# Designing an antibody Fv against a Streptomyces DUF7683 protein

The starting design is an antibody Fv that sits across the strands and adjoining loops of its target, a DUF7683 domain-containing protein from Streptomyces. Every structure and every effect on binding here is computed, not measured.

Target: MSCLITSYRIDSDFPDGETDVSDLDVRVLADLIGVPTDRLVDVYRLEERHTAVLGPLTGIEFDLGTREYFLEAVAD

Starting design: VH: EVKLVESGGGLVKPGGSLKLSCAASGFSIRYLLMSWVRQTADKRLEWVASINRGNKLRYSGSVKGRFTISRDIARNILYLQMSSLRSEDTAMYYCARMGKGERLREYWGQGTLVTVSA VL: DVVVTQTPLSLPVSLGDQASISCRSSQSLVDSDGDIMLEWYLQKPGQSPKLLIYKASNRASGVPDRFSGSGSGTDFTLKISRVEAEDLGVYYCFQIVQYPFTFGGGTKLEIK

In silico complex, binder last:
């Protein structure tokens, strides 16, 4: 499983950053998103409830006022 | 597997209409920039249209007012409605997922041929 | 509109030669994040175009290390250190810094 957190400035069509989070436990990610682990195969928009947990776990400084963030999970 | 499959091409008379479809699998089109790109017989490539994650539509000047890009997120399908077709619209039409980096890499389908001929 | 100009239009080579293709833009391709929004594509005969290089210098997955991209601002180069038969086809540069997105006219790499 490859997992990536991507960020977009609100007015941009392309990401301005990405962080590889594949080392995180997939069960933690799936529980946070609210899907079973075998359904964690999509792109999910991150809300404040997600970033509050992910910030400490990843070291990412989330700024939802200026950026949108997405968790991308690719199941193999 | 990431896959884009275009369909709906064919032979059409000038002034006619045609609707292209692009079925996406292995990823959701919901939050990505999706585009149509075409290649004419002389091998020139031209960006045609894009739709972004916020449903903002963009068109090349050569098709603006005649073509409409749209998507059905629930079915994961991208569309191109073509109207007032001209001979210069004859091309192979590719559906493309647009990206900026390796993990969001750009991916193109195999194309669908549109021929506009009297 | 951003104009992207490729040279040469045709590049005949012998296998094992180094090849160099130039792409020049009418304005800077650096975006607000400092990324160079230039890509290189290869279209082999009978196939759709495939991404080789993104952000001017980064190889896409599966692309051999004999391909390298370089440049900054407005002048860009794709180099192939030792041309192989599988490298033949038409190369395109492509800017995605601003709409309308635009392609170069193509460079046909062919055996002399």

Binder residues are marked HC (heavy chain) or LC (light chain), and unmarked residues belong to the target. Numbering is sequential along each chain.

HC Arg53 lies against Tyr8 and Phe70, forms a salt bridge with Glu68 and hydrogen-bonds to the backbone of Arg9, Ile10 and Ser12. Nearby, HC Asn52 and LC Tyr99 hydrogen-bond to Asp13, while side chains from both chains surround Phe14. HC Tyr31 covers Val43, Arg45 and Phe70, and CDR-H3 reaches Leu4, Thr6 and Asp20.

Each variant is built on and compared with the baseline, the best design so far. Its substitutions carry forward only if it becomes the baseline.

## 1. HC positions 101 and 104

Our model estimates that HC Gly101Leu + HC Leu104Asp boosts binding, making this the baseline. HC Leu101 covers Pro15, Gly17 and Glu18, where glycine only grazed Glu18. HC Asp104 gives up packing against Thr6 and Glu72, while CDR-H1 gains contacts with Asp42 and Ala75. The added packing may outweigh the loss, but neither substitution is tested alone.

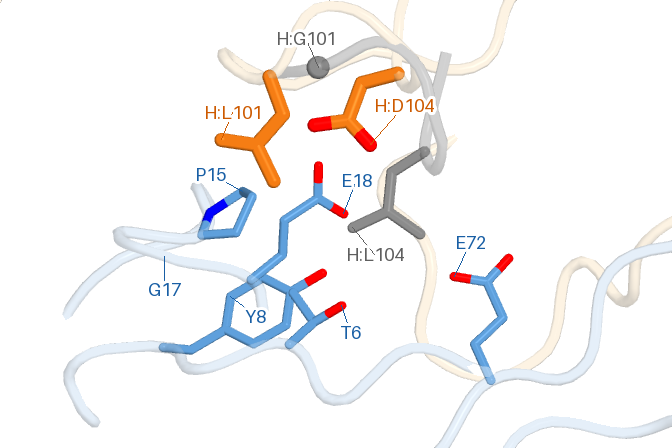
HC Gly101Leu + HC Leu104Asp near Thr6, Pro15, Glu18 and Glu72, with old side chains gray, new ones orange and target residues blue. Throughout, dashed lines are the polar contacts of just the one model drawn; the description keeps to bonds found in a majority of the models.

## 2. HC positions 26 and 30, LC position 33

Once HC Gly26Ala + HC Arg30Glu + LC Asp33Tyr is introduced, the Fv is predicted to bind far more weakly. The backbone hydrogen bond from HC Gly26 to Ala75 disappears, as does the salt bridge from HC Arg30 to Asp42, which probably repels the glutamate. LC Tyr33 replaces a salt bridge to Arg9 with a hydrogen bond and packing.

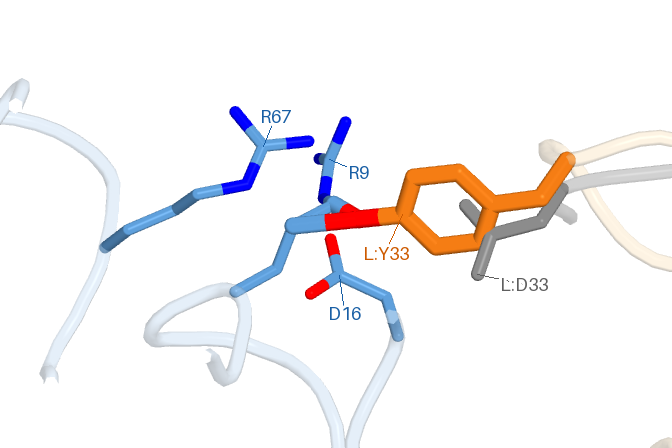
LC Asp33Tyr beside Arg9, Asp16 and Arg67.

## 3. HC positions 53, 101 and 104

In predicted binding, HC Arg53Leu + HC Leu101Ile + HC Asp104Arg falls far below the baseline. HC Leu53 still meets Tyr8 and Phe70 but cannot supply arginine's hydrogen bonds or its bridge to Glu68. HC Ile101 loses Gly17 and the pose shifts. A new salt bridge from HC Arg104 to Glu72 apparently cannot compensate.

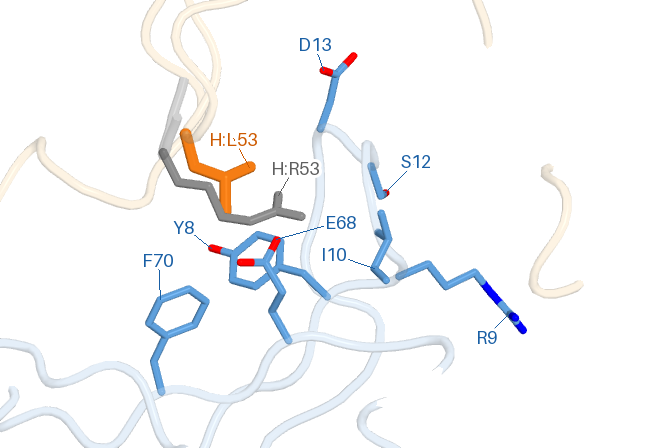
HC Arg53Leu among Tyr8, Glu68 and Phe70.

## 4. HC positions 30, 58 and 100

HC Arg30Glu + HC Arg58Lys + HC Lys100Ser weakens predicted binding. Charge reversal again removes the Asp42 salt bridge, HC Ser100 loses lysine's contact with Phe14, and the pose shifts. HC position 58 has no lasting target contact with either side chain, so the other two substitutions are likelier causes.

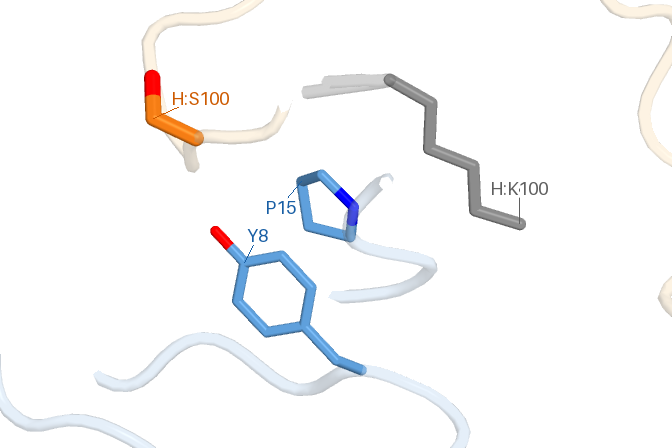
HC Lys100Ser near Tyr8 and Pro15, with the old binder overlaid on the new pose.

## 5. HC positions 53 and 100, LC position 33

HC Arg53Ser + HC Lys100Ser + LC Asp33Tyr makes computed binding much weaker. HC Ser53 keeps none of arginine's contacts, presumably because it is too short. HC Ser100 again loses Phe14, and LC Tyr33 rests against Arg9 without the former salt bridge.

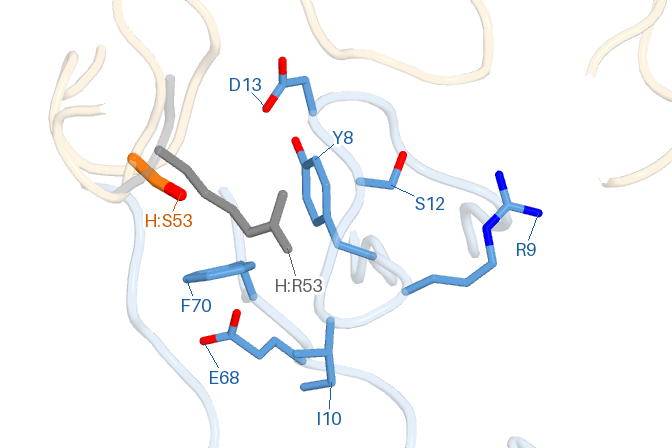
HC Arg53Ser with Tyr8, Ser12, Glu68 and Phe70.

## 6. LC position 96

After LC Ile96Thr, the modelled interface is plausibly more stable, and this variant becomes the baseline. The smaller, more polar threonine packs against Phe14, as isoleucine did. Elsewhere, HC Lys100 gains contact with Pro15 and HC Arg103 loses a hydrogen bond to Thr6. The gain belongs to this substitution, though the contacts do not clearly explain it.

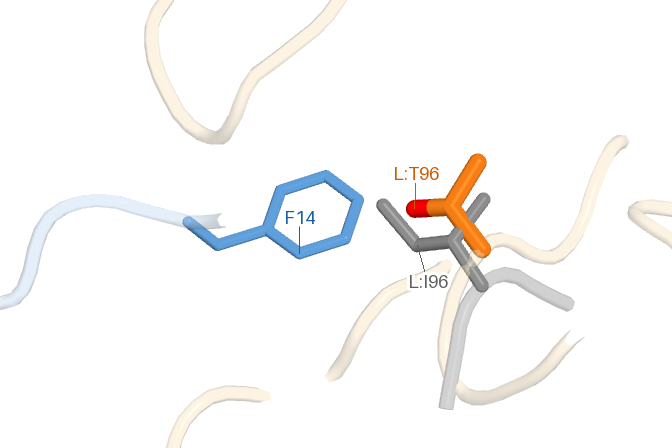
LC Ile96Thr beside Phe14.

## 7. HC position 32

Our model estimates that HC Leu32Lys diminishes binding. Lysine forms a salt bridge with Glu72, which leucine only brushed, but HC Gly26 loses Ala75 and HC Ser28 loses Asp42. The new charge pair seems to cost more in neighboring CDR-H1 contacts than it returns.

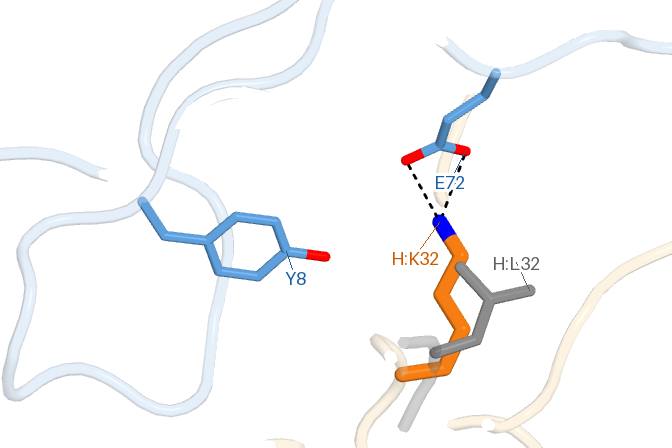
HC Leu32Lys near Tyr8 and Glu72.

## 8. HC positions 26, 30 and 52

With HC Gly26Asn + HC Arg30Lys + HC Asn52Leu, the Fv is expected to become a much weaker binder. The Ala75 backbone bond is lost, and HC Lys30 fails to keep the Asp42 salt bridge despite its charge. HC Leu52 touches Asp13 but cannot hydrogen-bond to its carboxylate. New bridges to Asp13 from HC Lys56 and HC Arg58 do not rescue the variant.

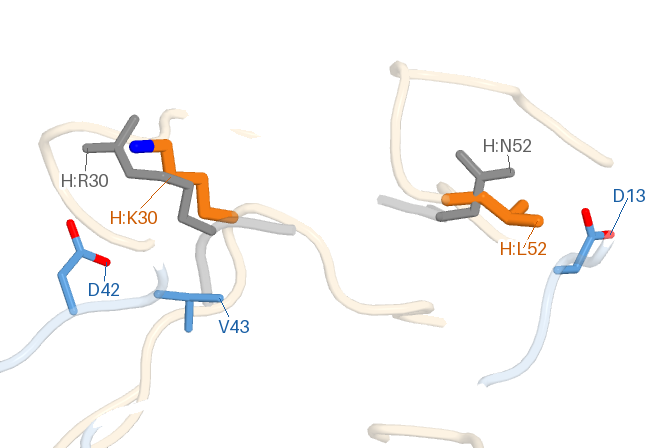
HC Arg30Lys + HC Asn52Leu with Asp13, Asp42 and Val43.

## 9. HC position 107, LC position 99

The HC Tyr107Asn + LC Tyr99Phe variant greatly underperforms the baseline in predicted binding. LC Phe99 lacks the hydroxyl that bonded to Asp13, and CDR-H1 loses contacts with Asp42 and Ala75. HC position 107 makes no persistent target contact before or after, so any effect there is probably indirect.

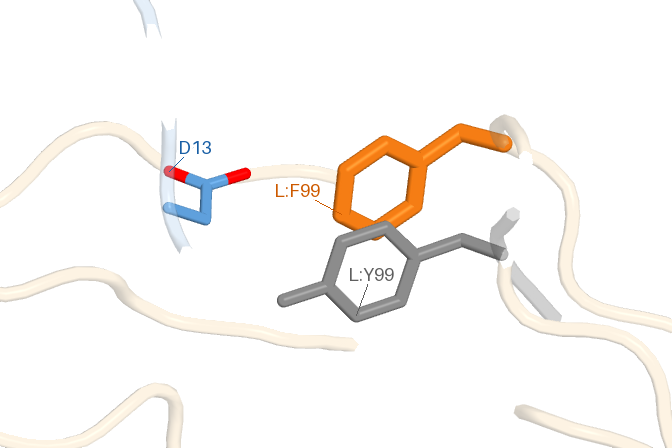
LC Tyr99Phe beside Asp13.

## 10. HC positions 103 and 104, LC position 33

HC Arg103Lys + HC Asp104Leu + LC Asp33Gly improves predicted binding and becomes the baseline. HC Lys103 keeps Leu4 and adds a salt bridge to Asp20, while HC positions 102 to 104 all gain backbone hydrogen bonds to Glu18. LC Gly33 gives up the Arg9 bridge but removes a negative charge near Asp16. Shedding two carboxylates may suit this acidic surface.

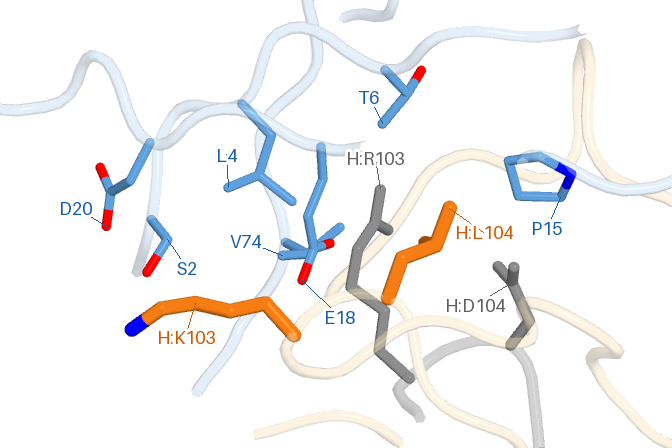
HC Arg103Lys + HC Asp104Leu near Leu4, Glu18 and Asp20, with the old binder overlaid on the new pose.

## 11. HC positions 53, 99 and 100

HC Arg53Val + HC Gly99Val + HC Lys100Met makes modelled binding weaker. HC Val53 retains Tyr8 and Phe70 but loses arginine's polar contacts, a likely cost. Neither HC Val99 nor HC Met100 settles against the target, whereas the lysine lay against Phe14.

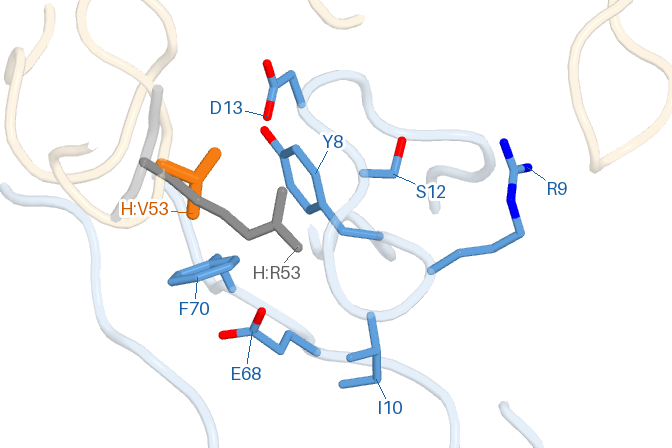
HC Arg53Val among Tyr8, Glu68 and Phe70.

## 12. HC position 53, LC positions 33 and 37

After HC Arg53Trp + LC Gly33Gln + LC Met37Tyr, the computed interface is plausibly far less stable. Tryptophan packs against Tyr8, Asp13 and Phe70 and hydrogen-bonds to Glu68, but lacks arginine's salt bridge and bonds to the backbone. LC Gln33 reaches Asp16, while LC Tyr37 loses Phe14. The pose shifts, perhaps to accommodate the added bulk.

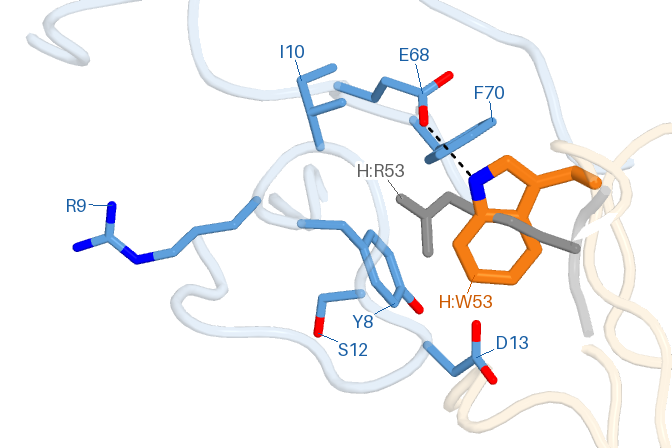
HC Arg53Trp with Tyr8, Asp13, Glu68 and Phe70.

## 13. HC position 103, LC position 31

Our model estimates that HC Lys103Glu + LC Asp31Ala sharply diminishes binding. HC Glu103 loses Leu4, Glu18 and Asp20, probably repelled by the two acids. LC Ala31 cannot keep aspartate's salt bridge to Arg9, so two complementary charge pairs vanish together.

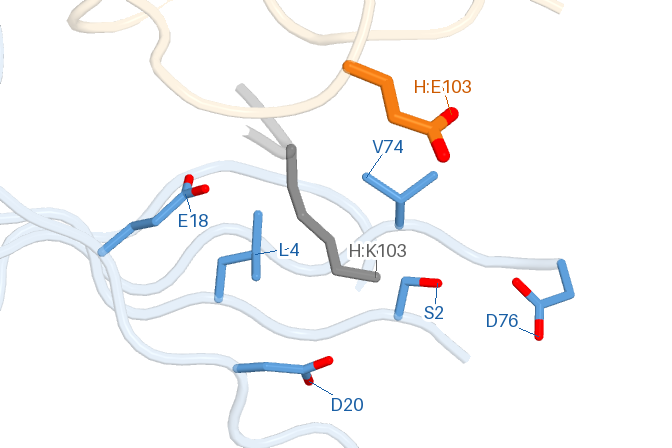
HC Lys103Glu with Leu4, Glu18 and Asp20.

## 14. HC positions 28 and 53

Once HC Ser28Gly + HC Arg53Phe is introduced, predicted binding becomes far weaker. Glycine removes serine's hydrogen bond to Asp42. HC Phe53 lies against Tyr8, Glu68 and Phe70 without any polar bonds, again suggesting that packing alone cannot replace arginine.

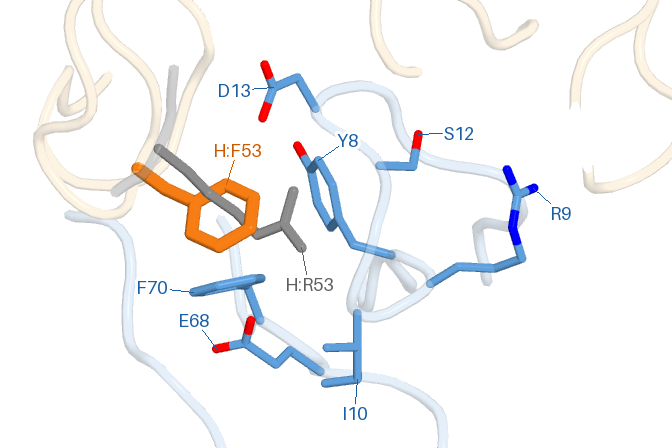
HC Arg53Phe among Tyr8, Glu68 and Phe70.

## 15. HC positions 31 and 104, LC position 37

The HC Tyr31Phe + HC Leu104Ile + LC Met37Arg variant outperforms the baseline in computed binding and replaces it. HC Phe31 adds Arg45 to its contacts with Val43 and Phe70. HC Ile104 keeps the backbone bond to Glu18 and gains Thr6 and Pro15, while LC Arg37 meets Phe14 as methionine did. Broader packing may explain the shared gain.

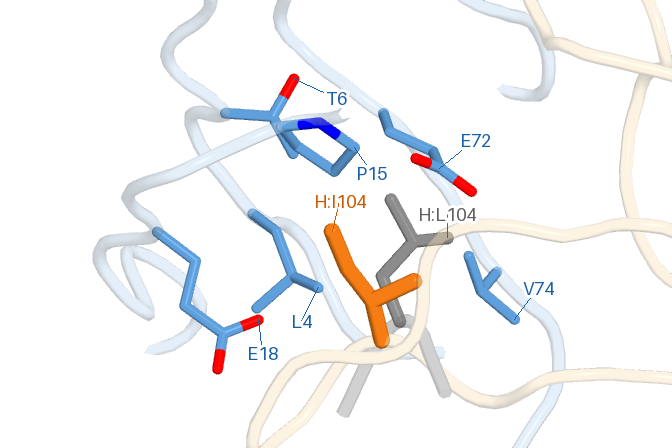
HC Leu104Ile near Thr6, Pro15 and Glu18.

## 16. HC positions 32 and 97, LC position 33

HC Leu32Tyr + HC Arg97Ser + LC Gly33Lys greatly weakens predicted binding. HC Ser97 loses the salt bridge to Glu72, which HC Tyr32 only skims. LC Lys33 puts a probably unfavorable positive charge beside Arg9, and HC Arg30 loses its hold on Asp42.

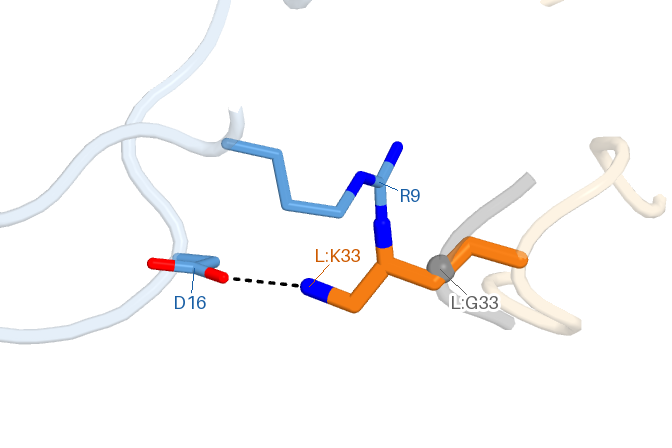
LC Gly33Lys beside Arg9 and Asp16.

## 17. HC positions 33 and 101

HC Leu33His + HC Leu101Tyr makes expected binding weaker. HC His33 keeps Asp13 and Phe14, and HC Tyr101 still covers Pro15 through Glu18, adding a hydrogen bond to the Asp16 backbone. LC Ser32 loses a bond to Arg9, but the contacts offer no clear explanation.

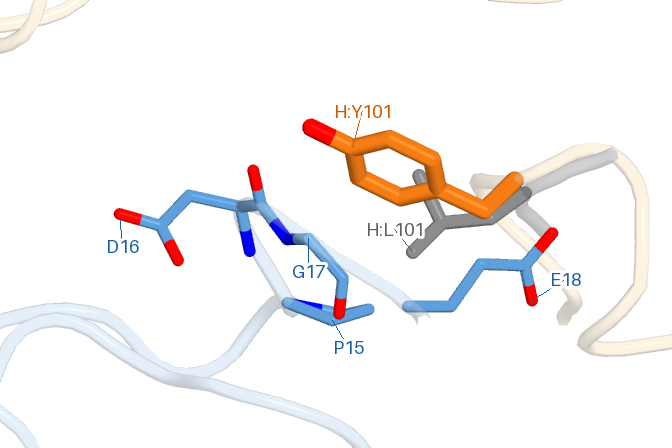
HC Leu101Tyr along Pro15, Asp16, Gly17 and Glu18.

## The final design and what the target favors

Variant 15 is the best overall, with a confidently modelled interface and far better predicted binding than the start. It carries HC Tyr31Phe + HC Gly101Leu + HC Arg103Lys + HC Leu104Ile + LC Asp33Gly + LC Met37Arg + LC Ile96Thr.

Final design: VH: EVKLVESGGGLVKPGGSLKLSCAASGFSIRFLLMSWVRQTADKRLEWVASINRGNKLRYSGSVKGRFTISRDIARNILYLQMSSLRSEDTAMYYCARMGKLEKIREYWGQGTLVTVSA VL: DVVVTQTPLSLPVSLGDQASISCRSSQSLVDSGGDIRLEWYLQKPGQSPKLLIYKASNRASGVPDRFSGSGSGTDFTLKISRVEAEDLGVYYCFQTVQYPFTFGGGTKLEIK

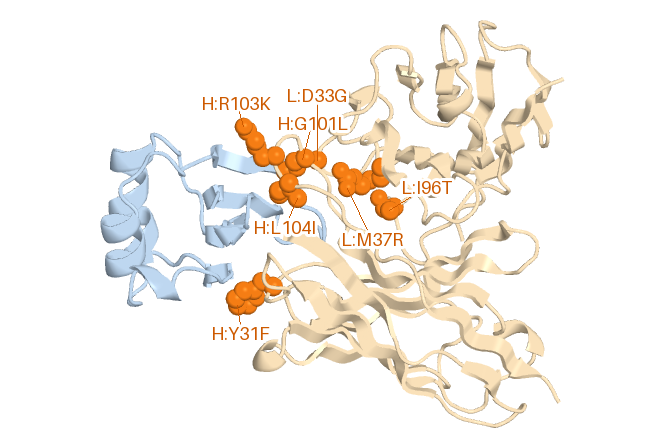
The final complex, with the target pale blue, the binder pale orange and side chains that differ from the start as orange spheres.

The predictions favor arginine at HC 53, where it combines packing against aromatic rings, hydrogen bonds to the target backbone and a salt bridge to Glu68. Every variant replacing it fares worse, though each carries other substitutions too. They also favor matched charges: HC Arg30 with Asp42, HC Arg97 with Glu72, HC Lys103 with Asp20 and LC Asp31 with Arg9. Hydrogen-bond donors suit Asp13 (HC Asn52 and LC Tyr99) and Asp42 (HC Ser28).

For packing, the predictions favor an aromatic ring at HC 31, aliphatic side chains at HC 101 and HC 104 around Pro15, and a cradle for Phe14 that includes LC Thr96, the only individually isolated gain. They disfavor acids at HC 30 or HC 103, bulky side chains at LC 33, nonpolar replacements for Asp13's partners, and new contacts that come at the expense of CDR-H1's hold on Asp42 and Ala75.